Large ribosomal subunit protein uL24 presents a mixed chemical problem. Its surface is rich in lysine and arginine, with aromatic rings and exposed backbone in among the charges, so a binder has to pair up polar groups that are already comfortable in water while also covering the greasy patches. The binder here is a 94-residue helical minibinder. All the structures and binding outcomes below are computed, not measured.

Target sequence: MFVKKGDKVRVIAGKDKGVEAVVLKALPKVNKVIVEGVAIIKKHQKPNSENPQGAIVEKEAPIHASNVQVLDKNGVAGRVGYKFVDGKKVRYNKKSGEVLD

Starting binder: GEEEAEEKYQKALDFIDEEMIEARGFPEWYEHADYPTKETIKEMEEFLKKLKEGKEKMLEKYKDDEFKYIVAKRLYDEEIEDYEDMLENAKKQQ

Each mutant is compared with the template, meaning the best design so far, which at first is the starting binder.

Q10->Y replaces a glutamine in binder helix 1 that hydrogen bonds to target N67. Predicted binding by this mutant trails that of the template. No reliable pose emerges, so any reason is an inference, but a rigid ring may be unable to reproduce the amide's hydrogen bond.

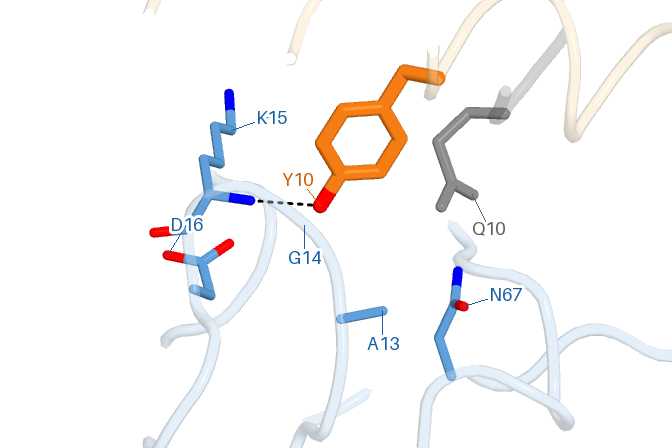
Q10->Y near target G14, K15 and N67, with the old side chain gray, the new one orange and target residues blue. Here and below, any dashes link polar atoms that lie close in one sampled model; the text follows the consensus of the predictions, so the two can differ.

E6->R reverses a charge in helix 1, where the glutamate lies against target G14 and hydrogen bonds to its backbone. When you put this into the binder, predicted affinity falls sharply. The mutant's placement is uncertain. Arginine presumably cannot take over as a hydrogen bond acceptor, and it brings positive charge near target K15.

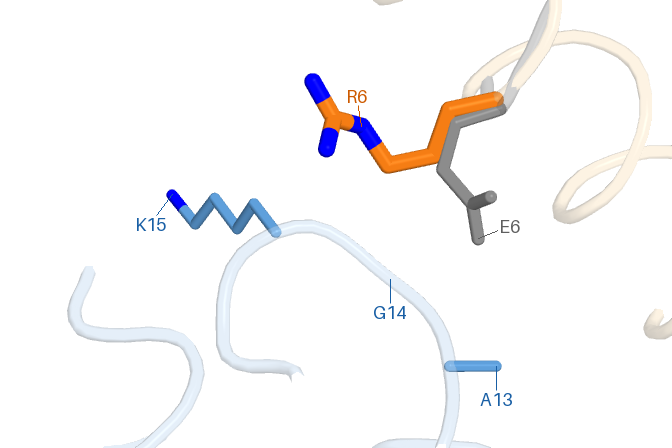
E6->R beside target A13, G14 and K15.

D34->A trims a binder loop residue whose backbone hydrogen bonds to the backbone of target K89. After this replacement, the binder is expected to show a large loss in affinity. There is no dependable pose, and the old contact does not explain the loss, since alanine has the same backbone. Perhaps the side chain helps shape the loop.

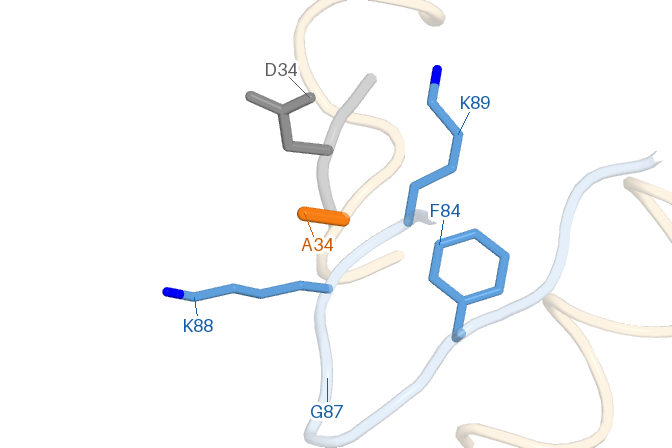
D34->A laid onto the template's pose, near target F84, G87, K88 and K89.

D17->K changes a helix 1 aspartate that rests on target H64 and hydrogen bonds to it. The prediction is that this leaves the binder holding the target far less tightly. New contacts cannot be assigned, but a long cation is plausibly a poor partner for the histidine on an already basic surface.

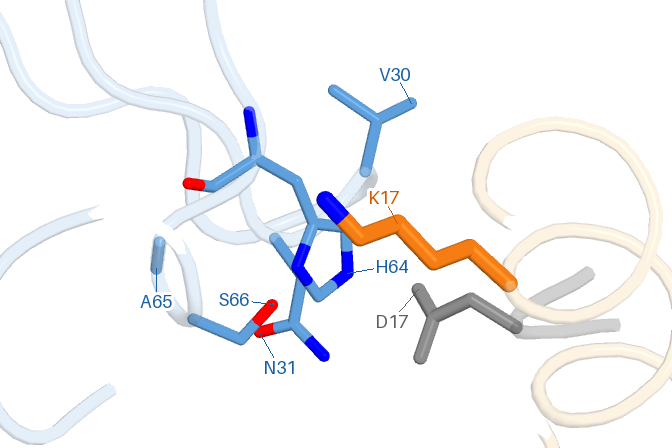
D17->K laid onto the template's pose, near target V30, N31 and H64.

R74->N shortens a helix 4 residue that hydrogen bonds to the backbone of target S66. If tested, it is expected to come out far behind the template. The complex has no trustworthy geometry, though asparagine is probably too short to reach that backbone.

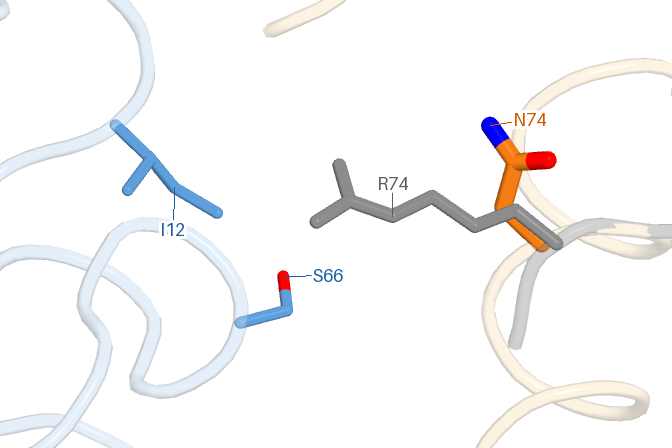
R74->N laid onto the template's pose, with target I12 and S66.

D82->Q neutralizes a helix 4 aspartate that forms salt bridges with target R79 and K94. For predicted binding, this is harmful. The pose is unresolved, but the likely cost is the charge, because an amide can hydrogen bond to those side chains without forming an ion pair.

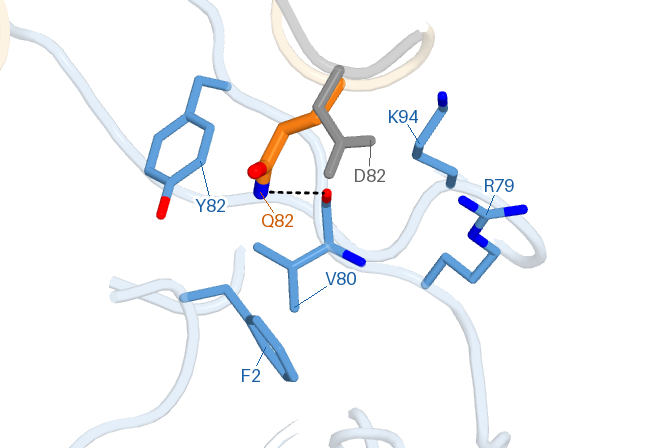
D82->Q among target F2, R79, Y82 and K94.

D34->I returns to the loop position that pairs with the backbone of target K89. Modelled binding by this mutant resembles that of the template, so the starting binder stays. The isoleucine only grazes target F84, G87 and K89. Elsewhere, binder D85 gains a hydrogen bond to target Y92 and trades its salt bridge with target K94 for simple packing. Charge therefore seems dispensable at position 34, and a branched side chain may support the loop in a way alanine does not.

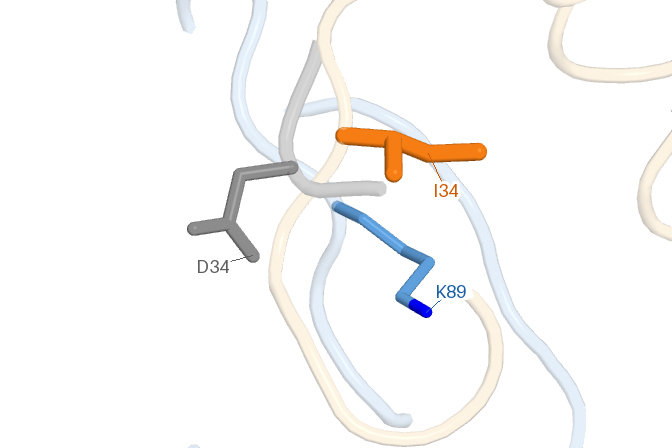
D34->I next to target K89.

Y30->M replaces a helix 2 tyrosine that leans on target Y82 and hydrogen bonds through its own backbone to target K89. When you put methionine here, predicted affinity rises greatly, and this mutant becomes the template. M30 keeps those contacts and also packs against target K89, while binder D82 picks up contact with target F2. A flexible, nonpolar chain probably fits between the target's ring and the lysine's hydrocarbon stem better than a stiff aromatic does.

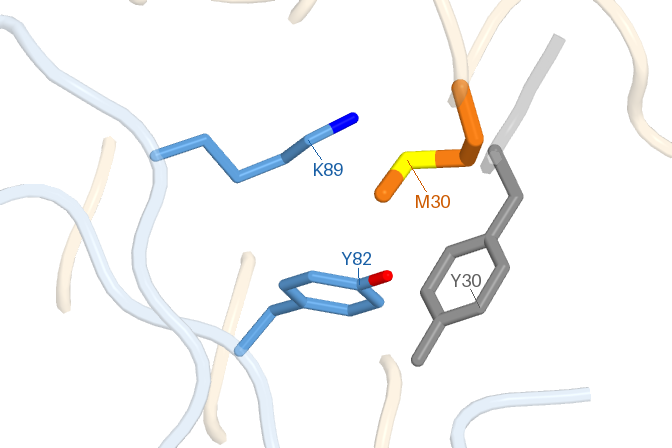
Y30->M with target Y82 and K89.

L75->M alters a helix 4 leucine that only brushes target H64 and S66. After this replacement, the binder shows a computed loss in affinity relative to the template. Methionine skims H64 alone, and packing is lost between binder D17 and target H64 and between binder D82 and target F2. Leucine may matter by keeping the surrounding interface seated.

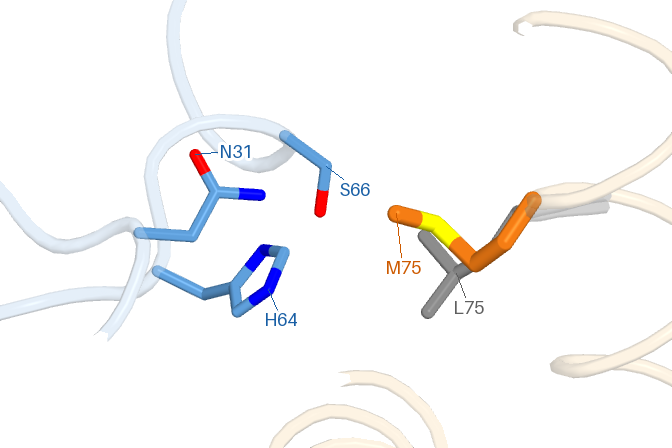
L75->M near target N31, H64 and S66.

N89->E adds a charge in helix 4, where the template's asparagine lies against target K83 and hydrogen bonds to the backbone of target F84. By prediction, this leaves the binder attached less tightly. The glutamate touches K83 and F84 but forms no salt bridge, and binder Q93 also loses its hydrogen bond to the F84 backbone. New contacts from binder A33 to target K89 and from binder Y35 to target K88 apparently do not compensate. This strand may prefer an amide, which can donate a hydrogen bond.

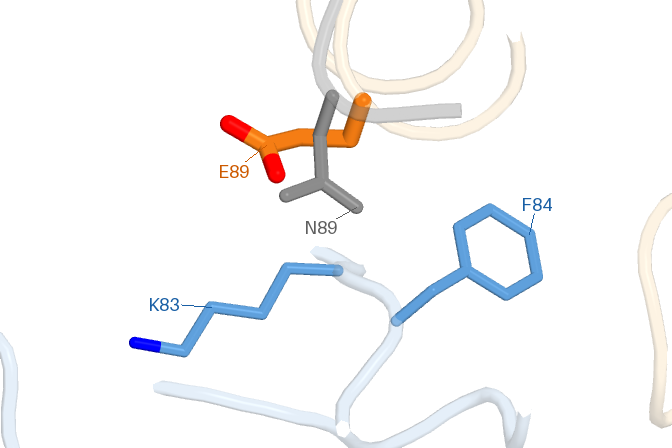
N89->E beside target K83 and F84.

L13->Y enlarges a helix 1 leucine that sits against target H64. If tested, it is predicted to finish far behind the template. No convincing pose is found, and my guess is that the ring is too bulky for the space beside the histidine.

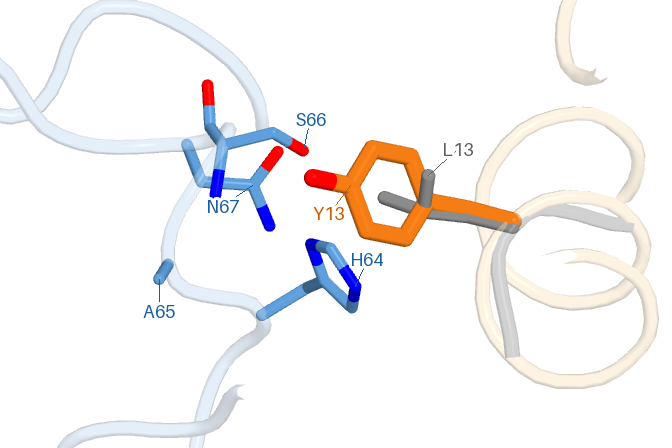
L13->Y laid onto the template's pose, near target H64, S66 and N67.

D82->Y puts a ring in place of the binder aspartate that now touches target F2 as well as pairing with target R79 and K94. For modelled binding, this is very harmful. The mutant cannot be placed with confidence. Like glutamine, tyrosine gives up the charge, and its bulk may add crowding.

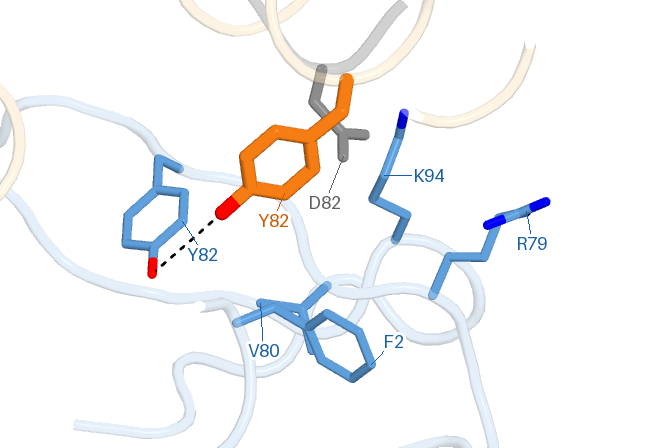
Binder D82->Y among target F2, R79, Y82 and K94.

E81->P replaces the neighboring helix 4 glutamate, which also forms salt bridges with target R79 and K94. Predicted binding by this mutant falls short of the template's. Proline makes no lasting contact with the target. Binder M30 shifts its packing from target K89 to F2, while binder A33 and Y35 gain contacts with target K89 and K88, respectively. Lost charge and a distorted helix are both plausible causes, and this mutant cannot separate them.

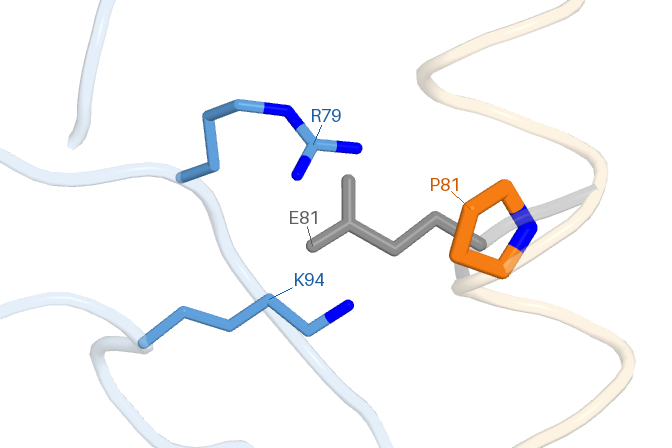
E81->P with target R79 and K94.

D34->Y tries an aromatic at the loop position whose backbone pairs with target K89. When you put it into the binder, computed affinity falls. The tyrosine makes only glancing contact with target F84, G87, K88 and K89. Binder E31 gains a hydrogen bond to the backbone of target M1, and binder D85 gains contacts with target Y92 and K94. However, binder D17 loses its hydrogen bond to target N31, binder E81 its salt bridge to target K94, and binder D82 its packing against target F2. The ring may shift the whole binder without finding a seat of its own.

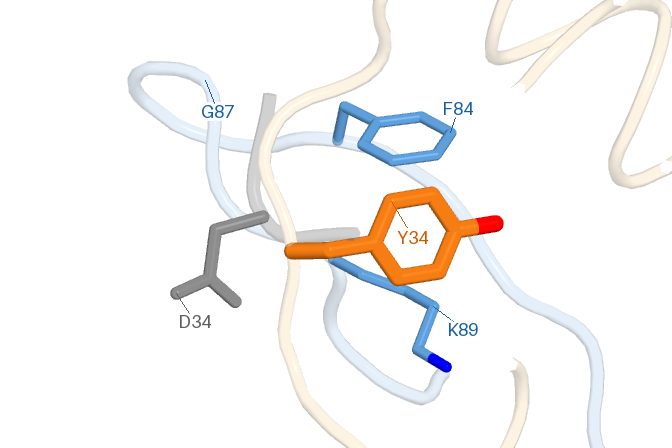
D34->Y near target F84, G87 and K89.

A33->M lengthens a binder loop residue that scarcely reaches target F84 and K89. After this replacement, the binder shows a predicted gain in affinity, so M33 joins M30 in the template. The methionine lies against F84 and its backbone hydrogen bonds to K89, while binder Y83 gains contact with target F2. The longer chain probably covers aromatic surface that alanine leaves open.

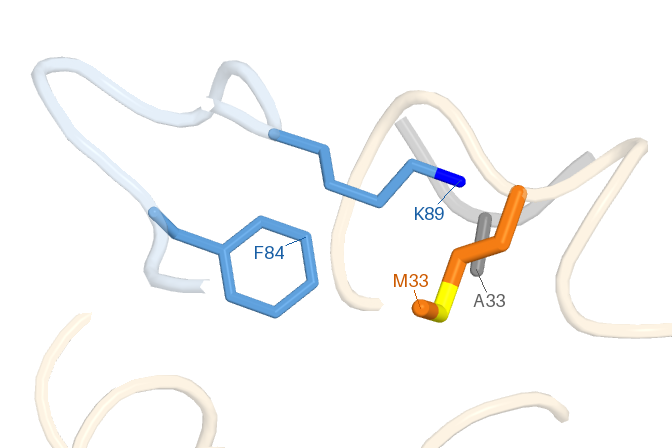
A33->M with target F84 and K89.

D17->E extends the helix 1 aspartate, which in this template both touches and hydrogen bonds to target N31 and H64. This is expected to leave the binder holding on about as tightly, and the template is unchanged. Glutamate makes the same contacts, suggesting that the extra length is tolerated but buys nothing.

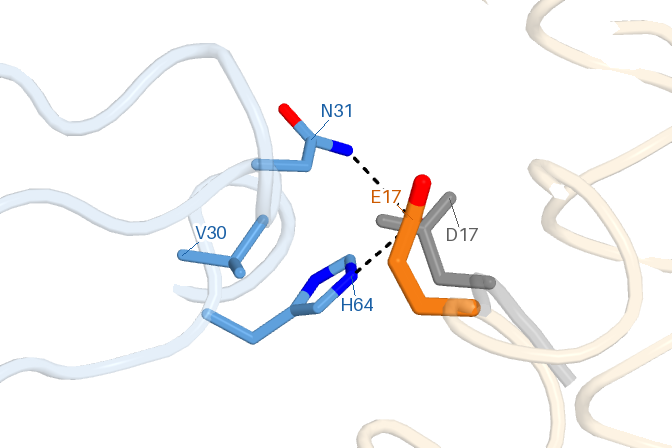
D17->E near target V30, N31 and H64.

D17->N swaps that same aspartate, the partner of target N31 and H64, for a neutral residue of similar size. If tested, it is predicted to come out ahead of the template, and it is carried forward. Asparagine keeps the hydrogen bonds to N31 and H64 and the packing against H64. It no longer packs against N31, but adds a hydrogen bond to the backbone of target V30. Farther off, binder E78 loses a salt bridge to target R79, and binder N89 moves its hydrogen bond from the backbone of target F84 to that of target Y82. The likely advantage is a compact, uncharged donor, which aspartate, glutamate and lysine do not offer.

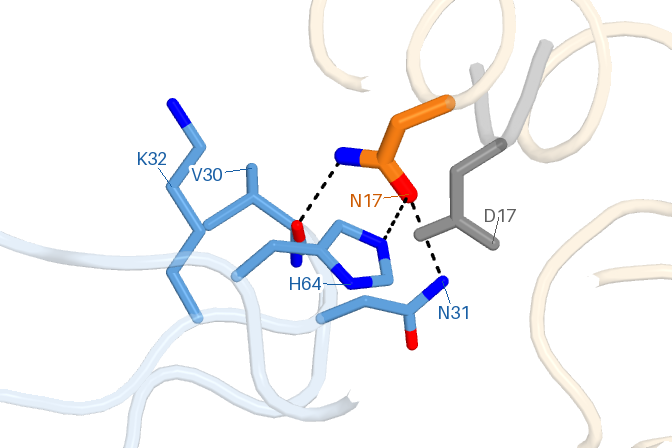
D17->N near target V30, N31, K32 and H64.

The best design of the series is D17->N/Y30->M/A33->M. Its predicted binding is far better than that of the starting binder, and its interface is modelled with confidence.

Final binder: GEEEAEEKYQKALDFINEEMIEARGFPEWMEHMDYPTKETIKEMEEFLKKLKEGKEKMLEKYKDDEFKYIVAKRLYDEEIEDYEDMLENAKKQQ

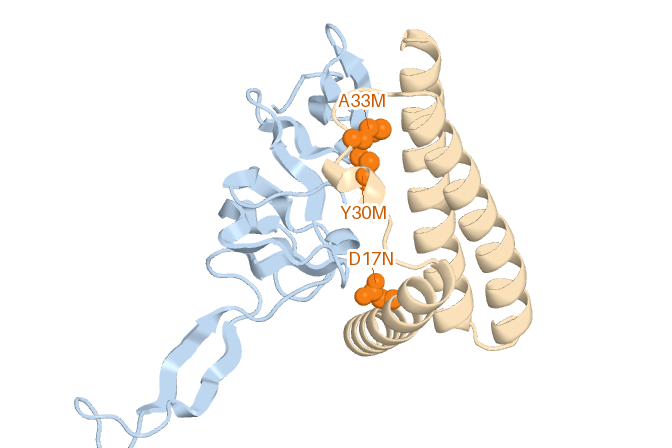
The whole final complex, with the target pale blue, the binder pale orange and the side chains of D17->N/Y30->M/A33->M as orange spheres.

For your own designs, the predictions favor flexible nonpolar side chains against target Y82, F84 and the stem of K89, supplied here by methionines at binder positions 30 and 33. They favor acids where these pair directly with target R79 and K94, as binder E81 and D82 do. Around target H64, they favor leucines at binder positions 13 and 75 and asparagine at 17. They also favor keeping binder E6, R74 and N89, which hydrogen bond to the target's backbone, and binder Q10, which reaches target N67. At binder position 34, aspartate and isoleucine do about equally well, while alanine and tyrosine do worse.

The predictions argue against positive charge at binder positions 6 and 17, tyrosine at 10, 13 and 82, a short side chain at 74 and proline at 81. Nor do they reward acid everywhere just because the target is basic: at binder positions 17 and 89, which face the target's backbone, they prefer a neutral amide.